Researcher: The target is the GntR-type HTH domain of a putative transcriptional regulator of 2-aminoethylphosphonate degradation operons from Salmonella typhimurium: IPQYLLIKAQLQARIQSGALKSGDKLPSERELCAIFNTTRITIRESLAQLESSGLIWRADRRGWFVTPE

The starting nanobody, numbered sequentially: QVQLQESGGGLVQPGGSLRLSCAASGFALVFYNISWVRQAPGEGREWVSGISAFNDPTDYADSVKGRFTIARDNVKNTLYLLMDSLKSDDTAVYYCAKMLPGENRRDLDDIDSWGQGTQVTVSS

Predicted starting complex, target first:
Amino acid sequence: IPQYLLIKAQLQARIQSGALKSGDKLPSERELCAIFNTTRITIRESLAQLESSGLIWRADRRGWFVTPE
Amino acid sequence: QVQLQESGGGLVQPGGSLRLSCAASGFALVFYNISWVRQAPGEGREWVSGISAFNDPTDYADSVKGRFTIARDNVKNTLYLLMDSLKSDDTAVYYCAKMLPGENRRDLDDIDSWGQGTQVTVSS
């Protein structure tokens, strides 16, 4: 299973459980690389998938946030 | 906006128990290594216990191992330290600390944010 799908699944599970709440700011891409011990390309793929699913969105120059509602 | 607020400290006799809480806001605890650090009067800071991001592995300083238990509630965004069999040497201000991301759990130089602390006093 590709690493970016495992990371996507972990982040999605935290949104579903309430550990990441509507409007919460995710760690930066650099922080996520350190947290998951992985490459920037892998993190970007995971975040792109979550964005495509409507679970997170990017605020210009402020980072990634959990979608309201 | 990152805030850590410790509570639950107090005066207790040797052998007693206390439960400390640390309420976090402005960030999600699940992403970070979070530690309890203490400072006795006139002493340097001492790392006490830590809990890792995501998977909840815990670690303890030898001086508290077997007596203290760290726990994290990711939904409530709250960290706990359950302290049993307290000794006078445990007297200190206890701080909750958000660690910089990475594998280093014990390095006090890698603390990103601190709370205001809560006083624990163990005296007969």

Modeller: All structures and binding effects here are computed, not measured.

Researcher: The first round swaps the binder's F to L at position 31, P to Y at 101 and G to I at 102. Does it retain, exceed or fall short of the starting binding?

Modeller: It is predicted to fall far short. Binder F31, in CDR1, rests against a hydrophobic patch of target L11, L20, P27 and I35, while P101 and G102, in CDR3, only graze the surface around target A34. The variant has no reliable pose, so no single swap can be blamed. The start remains our reference.

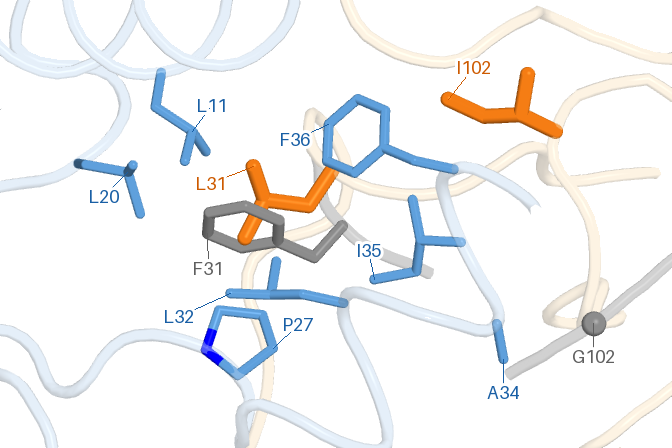
F to L at position 31 and G to I at 102, old side chains gray and new orange, with target residues including L11, L20, P27 and I35 in blue. Each close-up shows one of several predicted models, with close polar atoms joined by dashes; only those that persist from model to model count as bonds in the text.

Researcher: Does swapping F to I at position 31, Y to N at 32 and F to Q at 54 hurt binding?

Modeller: Yes, predicted binding suffers badly, and no convincing pose emerges. Binder Y32 only brushes target P27 and E31, but F54, in CDR2, lies against target R14, I35 and F36. Losing both phenylalanine rings probably removes much of the hydrophobic contact.

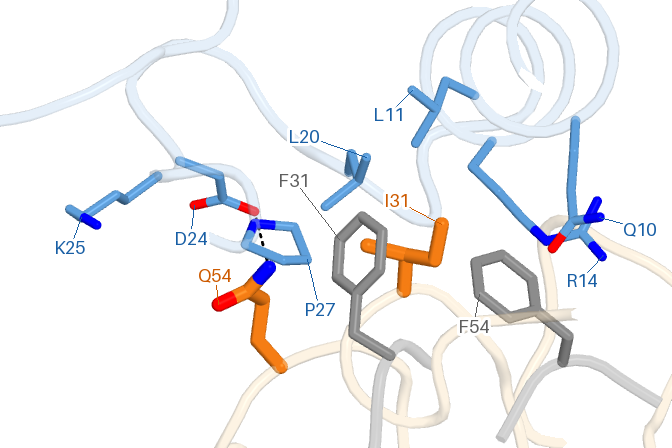
F to I at position 31 and F to Q at 54, with target L11, R14, L20 and P27.

Researcher: Would you expect A to S at position 28, F to E at 54 and G to W at 102 to help engagement?

Modeller: No, they should hinder it greatly. Binder A28, in CDR1, and G102 touch the target only lightly. The variant cannot be placed confidently, but a charged glutamate plausibly suits target I35 and F36 poorly.

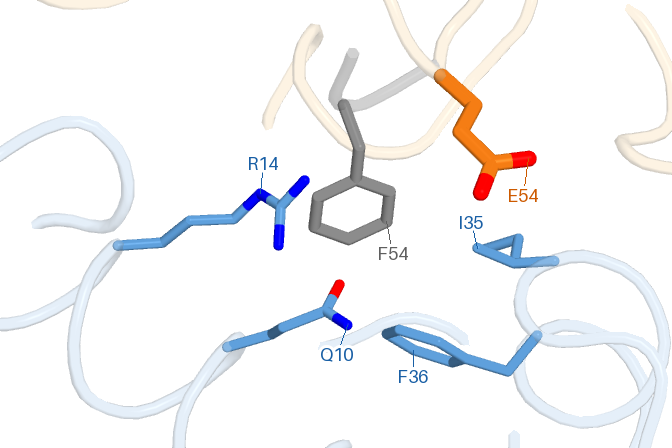
F to E at position 54, with target R14, I35 and F36.

Researcher: Tell me whether V to D at position 30, F to L at 54 and E to K at 103 gain or lose affinity.

Modeller: The variant loses predicted affinity. In CDR1, D30 replaces valine's packing against target R14 with a salt bridge. Binder L54 keeps target I35 and F36 but loses R14, and K103, in CDR3, loses a faint touch on target N37. The pose also shifts: binder F31 leaves target L20 and P27 for Q10 and R14, and framework V75 loses its backbone hydrogen bond to target K21. Those losses may outweigh the salt bridge.

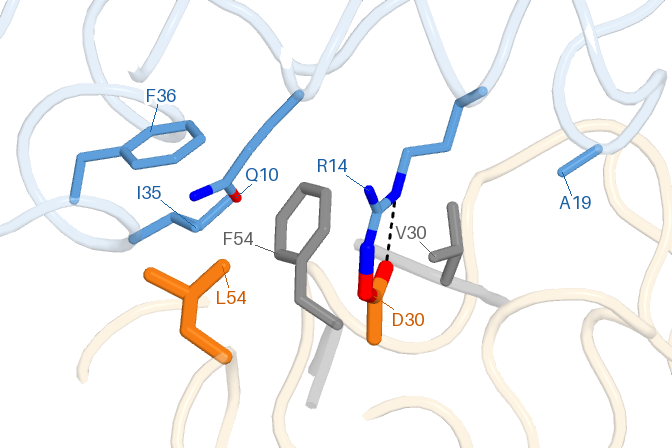
F to L at position 54 and V to D at 30, with target R14, I35 and F36.

Researcher: Is the variant with F to L at position 54, L to P at 100 and D to R at 107 worse at binding than the reference?

Modeller: No, it is predicted to be about equivalent, so the reference stays. Binder L54 again holds target I35 and F36, while binder F31 picks up target R14. Neither CDR3 position makes steady contact, before or after. Leucine seems an adequate hydrophobic substitute.

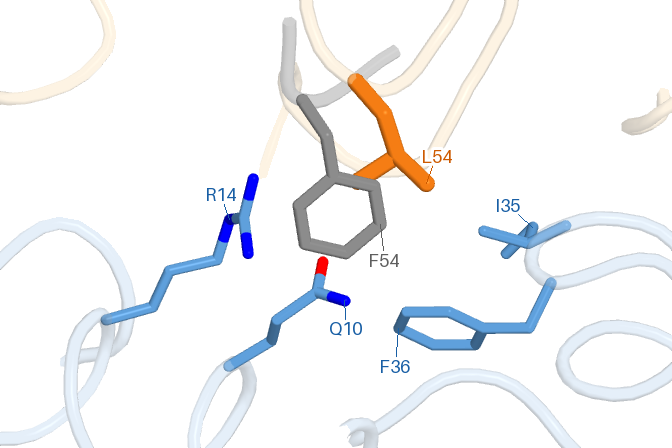
F to L at position 54, with target R14, I35 and F36.

Researcher: Does combining V to D at position 30, F to L at 54 and P to A at 101 hurt binding?

Modeller: No, it is predicted to help, and this becomes the reference. Target R14 now receives packing and a salt bridge from binder D30, a backbone hydrogen bond from L54 and packing from F31. Binder A101 settles against target E31, which proline only skimmed. The swaps at 30 and 54 also appear in the losing fourth round, so their value seems to depend on what accompanies them.

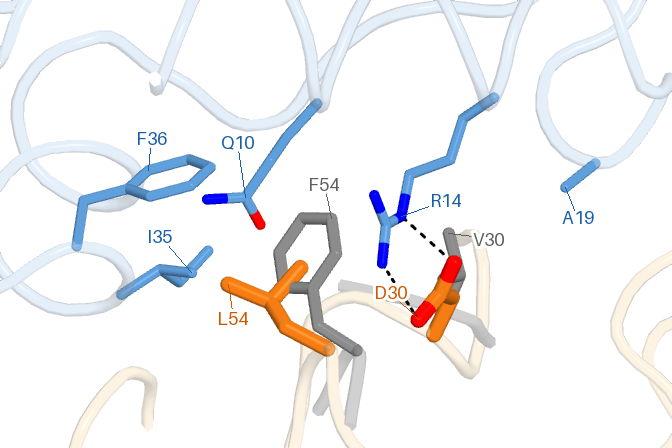
F to L at position 54 and V to D at 30, with target R14, I35 and F36.

Researcher: Should A to G at position 53, L to I at 54 and M to Y at 99 help engagement?

Modeller: No, they should hinder it severely. Binder I54 contacts target Q10, R14 and F36, losing I35 and the backbone hydrogen bond, and binder F31 loses R14. New contacts from binder N55 to target Q10 and binder A101 to target I35 apparently don't compensate. Isoleucine's branching may fit poorly, though the noncontacting swaps at 53 and 99 could contribute.

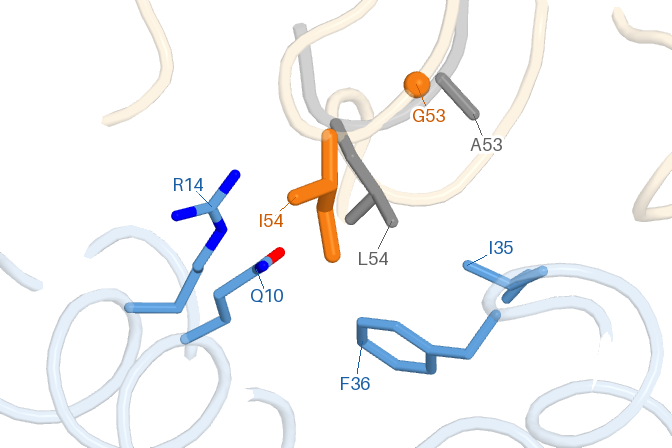
L to I at position 54 and A to G at 53, with target Q10, R14, I35 and F36.

Researcher: Do D to E at position 30, F to W at 31 and L to A at 54 gain or lose affinity?

Modeller: Computed affinity drops sharply, with no dependable pose. Glutamate keeps the charge that pairs with target R14 but reaches farther, tryptophan may crowd the hydrophobic patch, and alanine is probably too short to cover target I35 and F36.

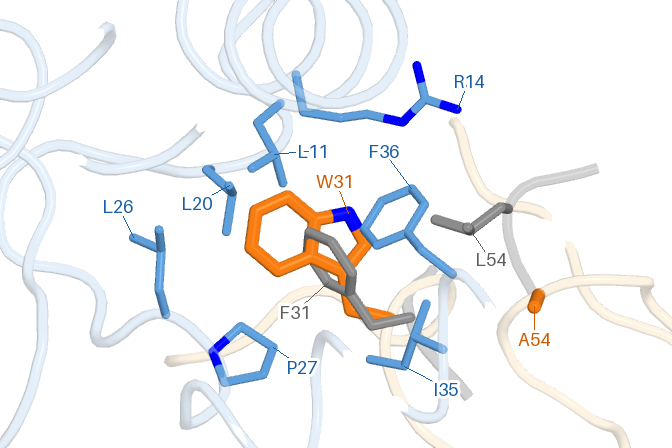
F to W at position 31 and L to A at 54, with target L11, L20, P27, I35 and F36.

Researcher: Is binding worse with D to Y at position 30, L to Q at 54 and G to Y at 102?

Modeller: Yes, far worse in the prediction, and the placement is uncertain. Removing the acid facing target R14 and putting a polar amide by target I35 and F36 are both plausible causes.

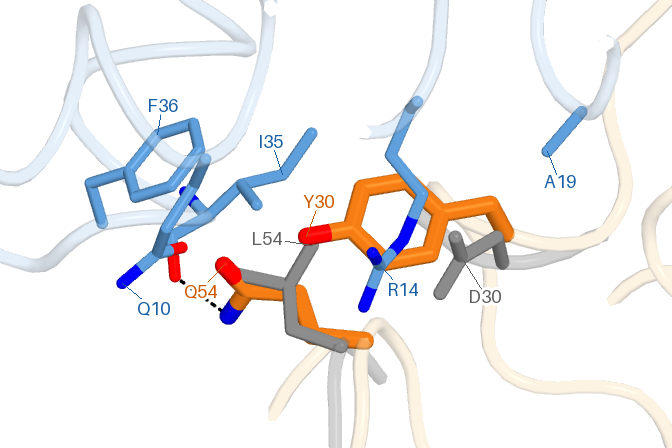
L to Q at position 54 and D to Y at 30, with target R14, I35 and F36.

Researcher: With Y to Q at position 32, L to M at 54 and G to V at 102, does binding match, exceed or fall short of the reference?

Modeller: Modelled binding falls far short. In the reference, binder Y32 packs against and hydrogen-bonds to target E31, a double role glutamine may not fill. Methionine stays hydrophobic, and valine could restrict CDR3, but without a trustworthy pose the cause is unresolved.

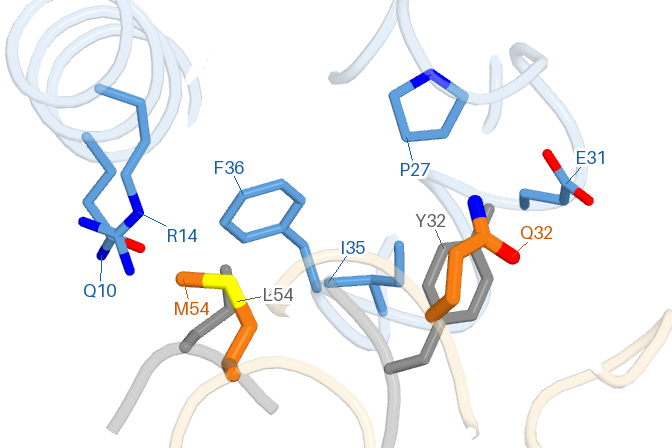
L to M at position 54 and Y to Q at 32, with target E31, I35 and F36.

Researcher: Do A to S at position 28, L to P at 100 and I to V at 111 hurt binding?

Modeller: No, they are predicted to help, and all three carry forward. Where alanine grazed target A19 and L20, serine hydrogen-bonds to the A19 backbone. Binder A101 also gains packing against target I35. The two CDR3 swaps make no steady contact but might reshape the loop, so serine cannot take sole credit.

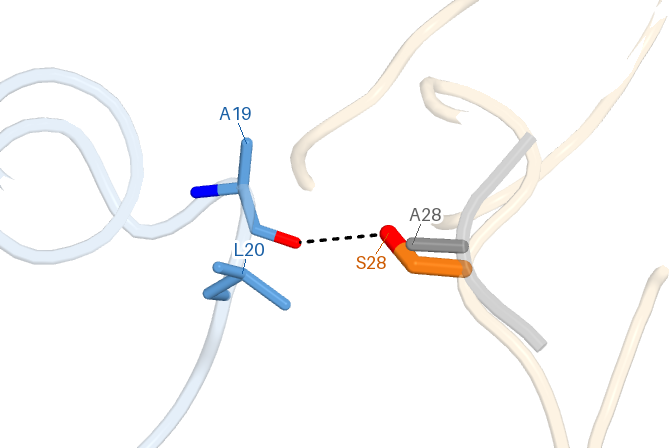
A to S at position 28, with target A19 and L20.

Researcher: Would you expect N to P at position 33, E to K at 103 and D to G at 107 to help engagement?

Modeller: Yes, they should help, and this becomes the reference. None of these CDR1 and CDR3 positions touches the target steadily, before or after, so contacts don't explain the gain.

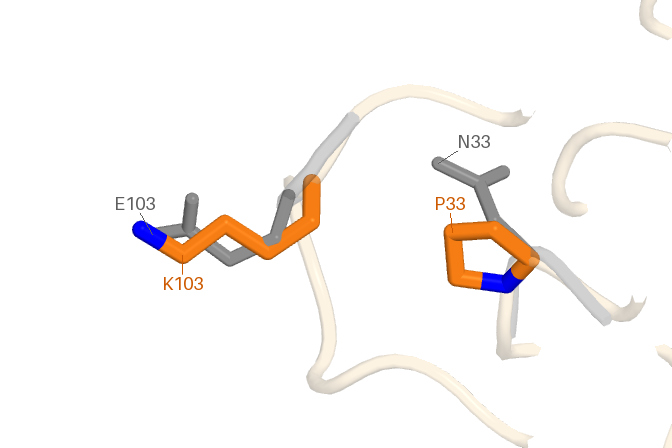
N to P at position 33 and E to K at 103, with no target residue close enough to draw.

Researcher: Tell me whether A to G at position 53, D to G at 56 and N to D at 104 gain or lose affinity.

Modeller: Neither; predicted affinity is about unchanged, and the reference stays. These CDR2 and CDR3 positions remain without lasting contacts. Binder Y32 adds packing against target P27, to no evident benefit.

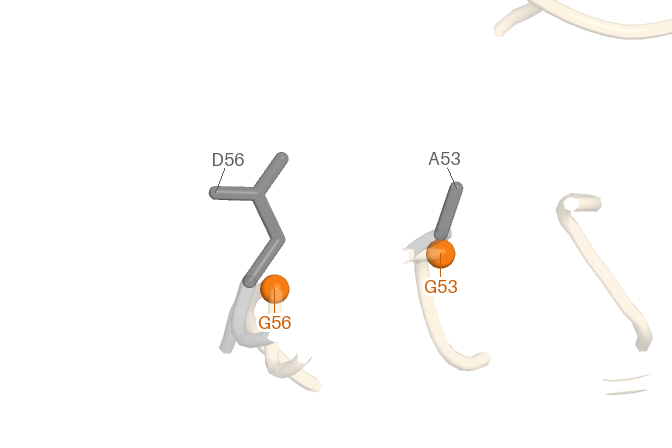
A to G at position 53 and D to G at 56, with no target residue close enough to draw.

Researcher: Is binding worse with A to G at position 53, N to E at 55 and D to G at 109?

Modeller: Yes, it is predicted to be much worse. Only binder N55 even brushed the target, at R14, and none of the replacements makes steady contact. Yet binder D30, F31 and Y32 lose packing against target R14, L20 and E31 respectively, while binder S28 and Y32 gain it against target L20 and P27. The damage looks indirect. Glycine 53 is tolerated in the previous round, which points tentatively to 55 or 109.

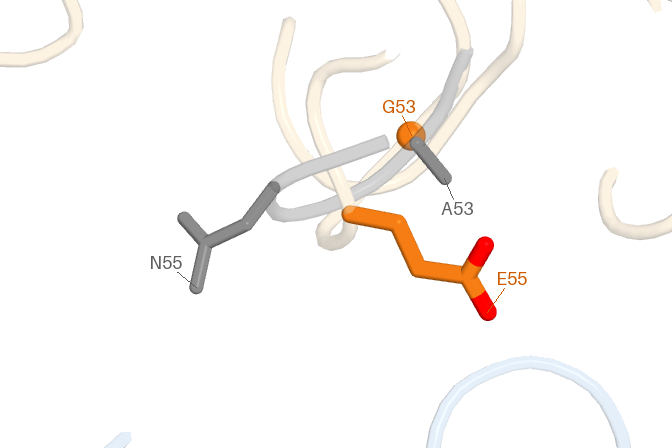
N to E at position 55 and A to G at 53, with the old binder laid onto the new pose and no target residue close enough to draw.

Researcher: With S to Y at position 28, D to Y at 30 and L to T at 54, does binding match, exceed or fall short of the reference?

Modeller: It is predicted to fall far short, with no credible pose. Binder S28 by now only skims target A19, L20 and D24. Tyrosine at 30 cannot form the salt bridge to target R14, and small, polar threonine probably covers target I35 and F36 poorly.

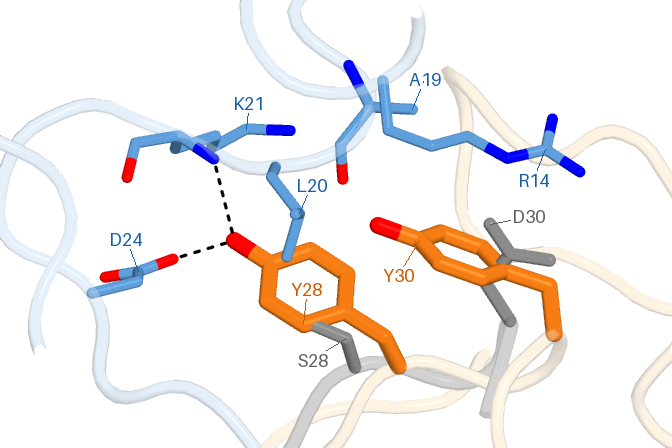
S to Y at position 28 and D to Y at 30, with target R14, A19, L20 and D24.

Researcher: Which design is best overall?

Modeller: The one from round twelve, which also carries the swaps of rounds six and eleven. It is predicted to bind far better than the start, with moderate confidence in its interface: QVQLQESGGGLVQPGGSLRLSCAASGFSLDFYPISWVRQAPGEGREWVSGISALNDPTDYADSVKGRFTIARDNVKNTLYLLMDSLKSDDTAVYYCAKMPAGKNRRGLDDVDSWGQGTQVTVSS

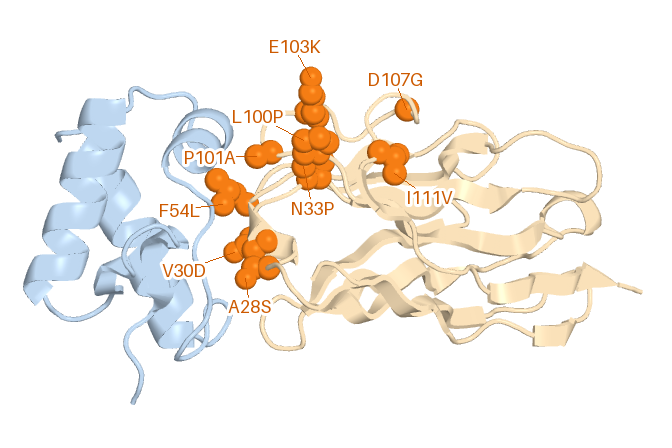
The final complex, target pale blue and binder pale orange, with side chains that differ from the start as orange spheres.

Researcher: What does this target want from a binder?

Modeller: The predictions favor a hydrophobic center: phenylalanine at binder position 31 against target L11, R14, L20, P27 and I35, and leucine or phenylalanine at 54 against target I35 and F36. Around it, they favor aspartate at 30 pairing with target R14, tyrosine at 32 hydrogen-bonding to target E31, and a small alanine at 101 against target E31 and I35. Framework N74 adds packing against target A19, and V75 a backbone hydrogen bond to target K21.

They disfavor replacing binder F31 or Y32, putting tyrosine at 30 or enlarging G102. At 54, small or polar residues fare badly, as do isoleucine and methionine. Every swap comes with others, so these preferences remain inferences.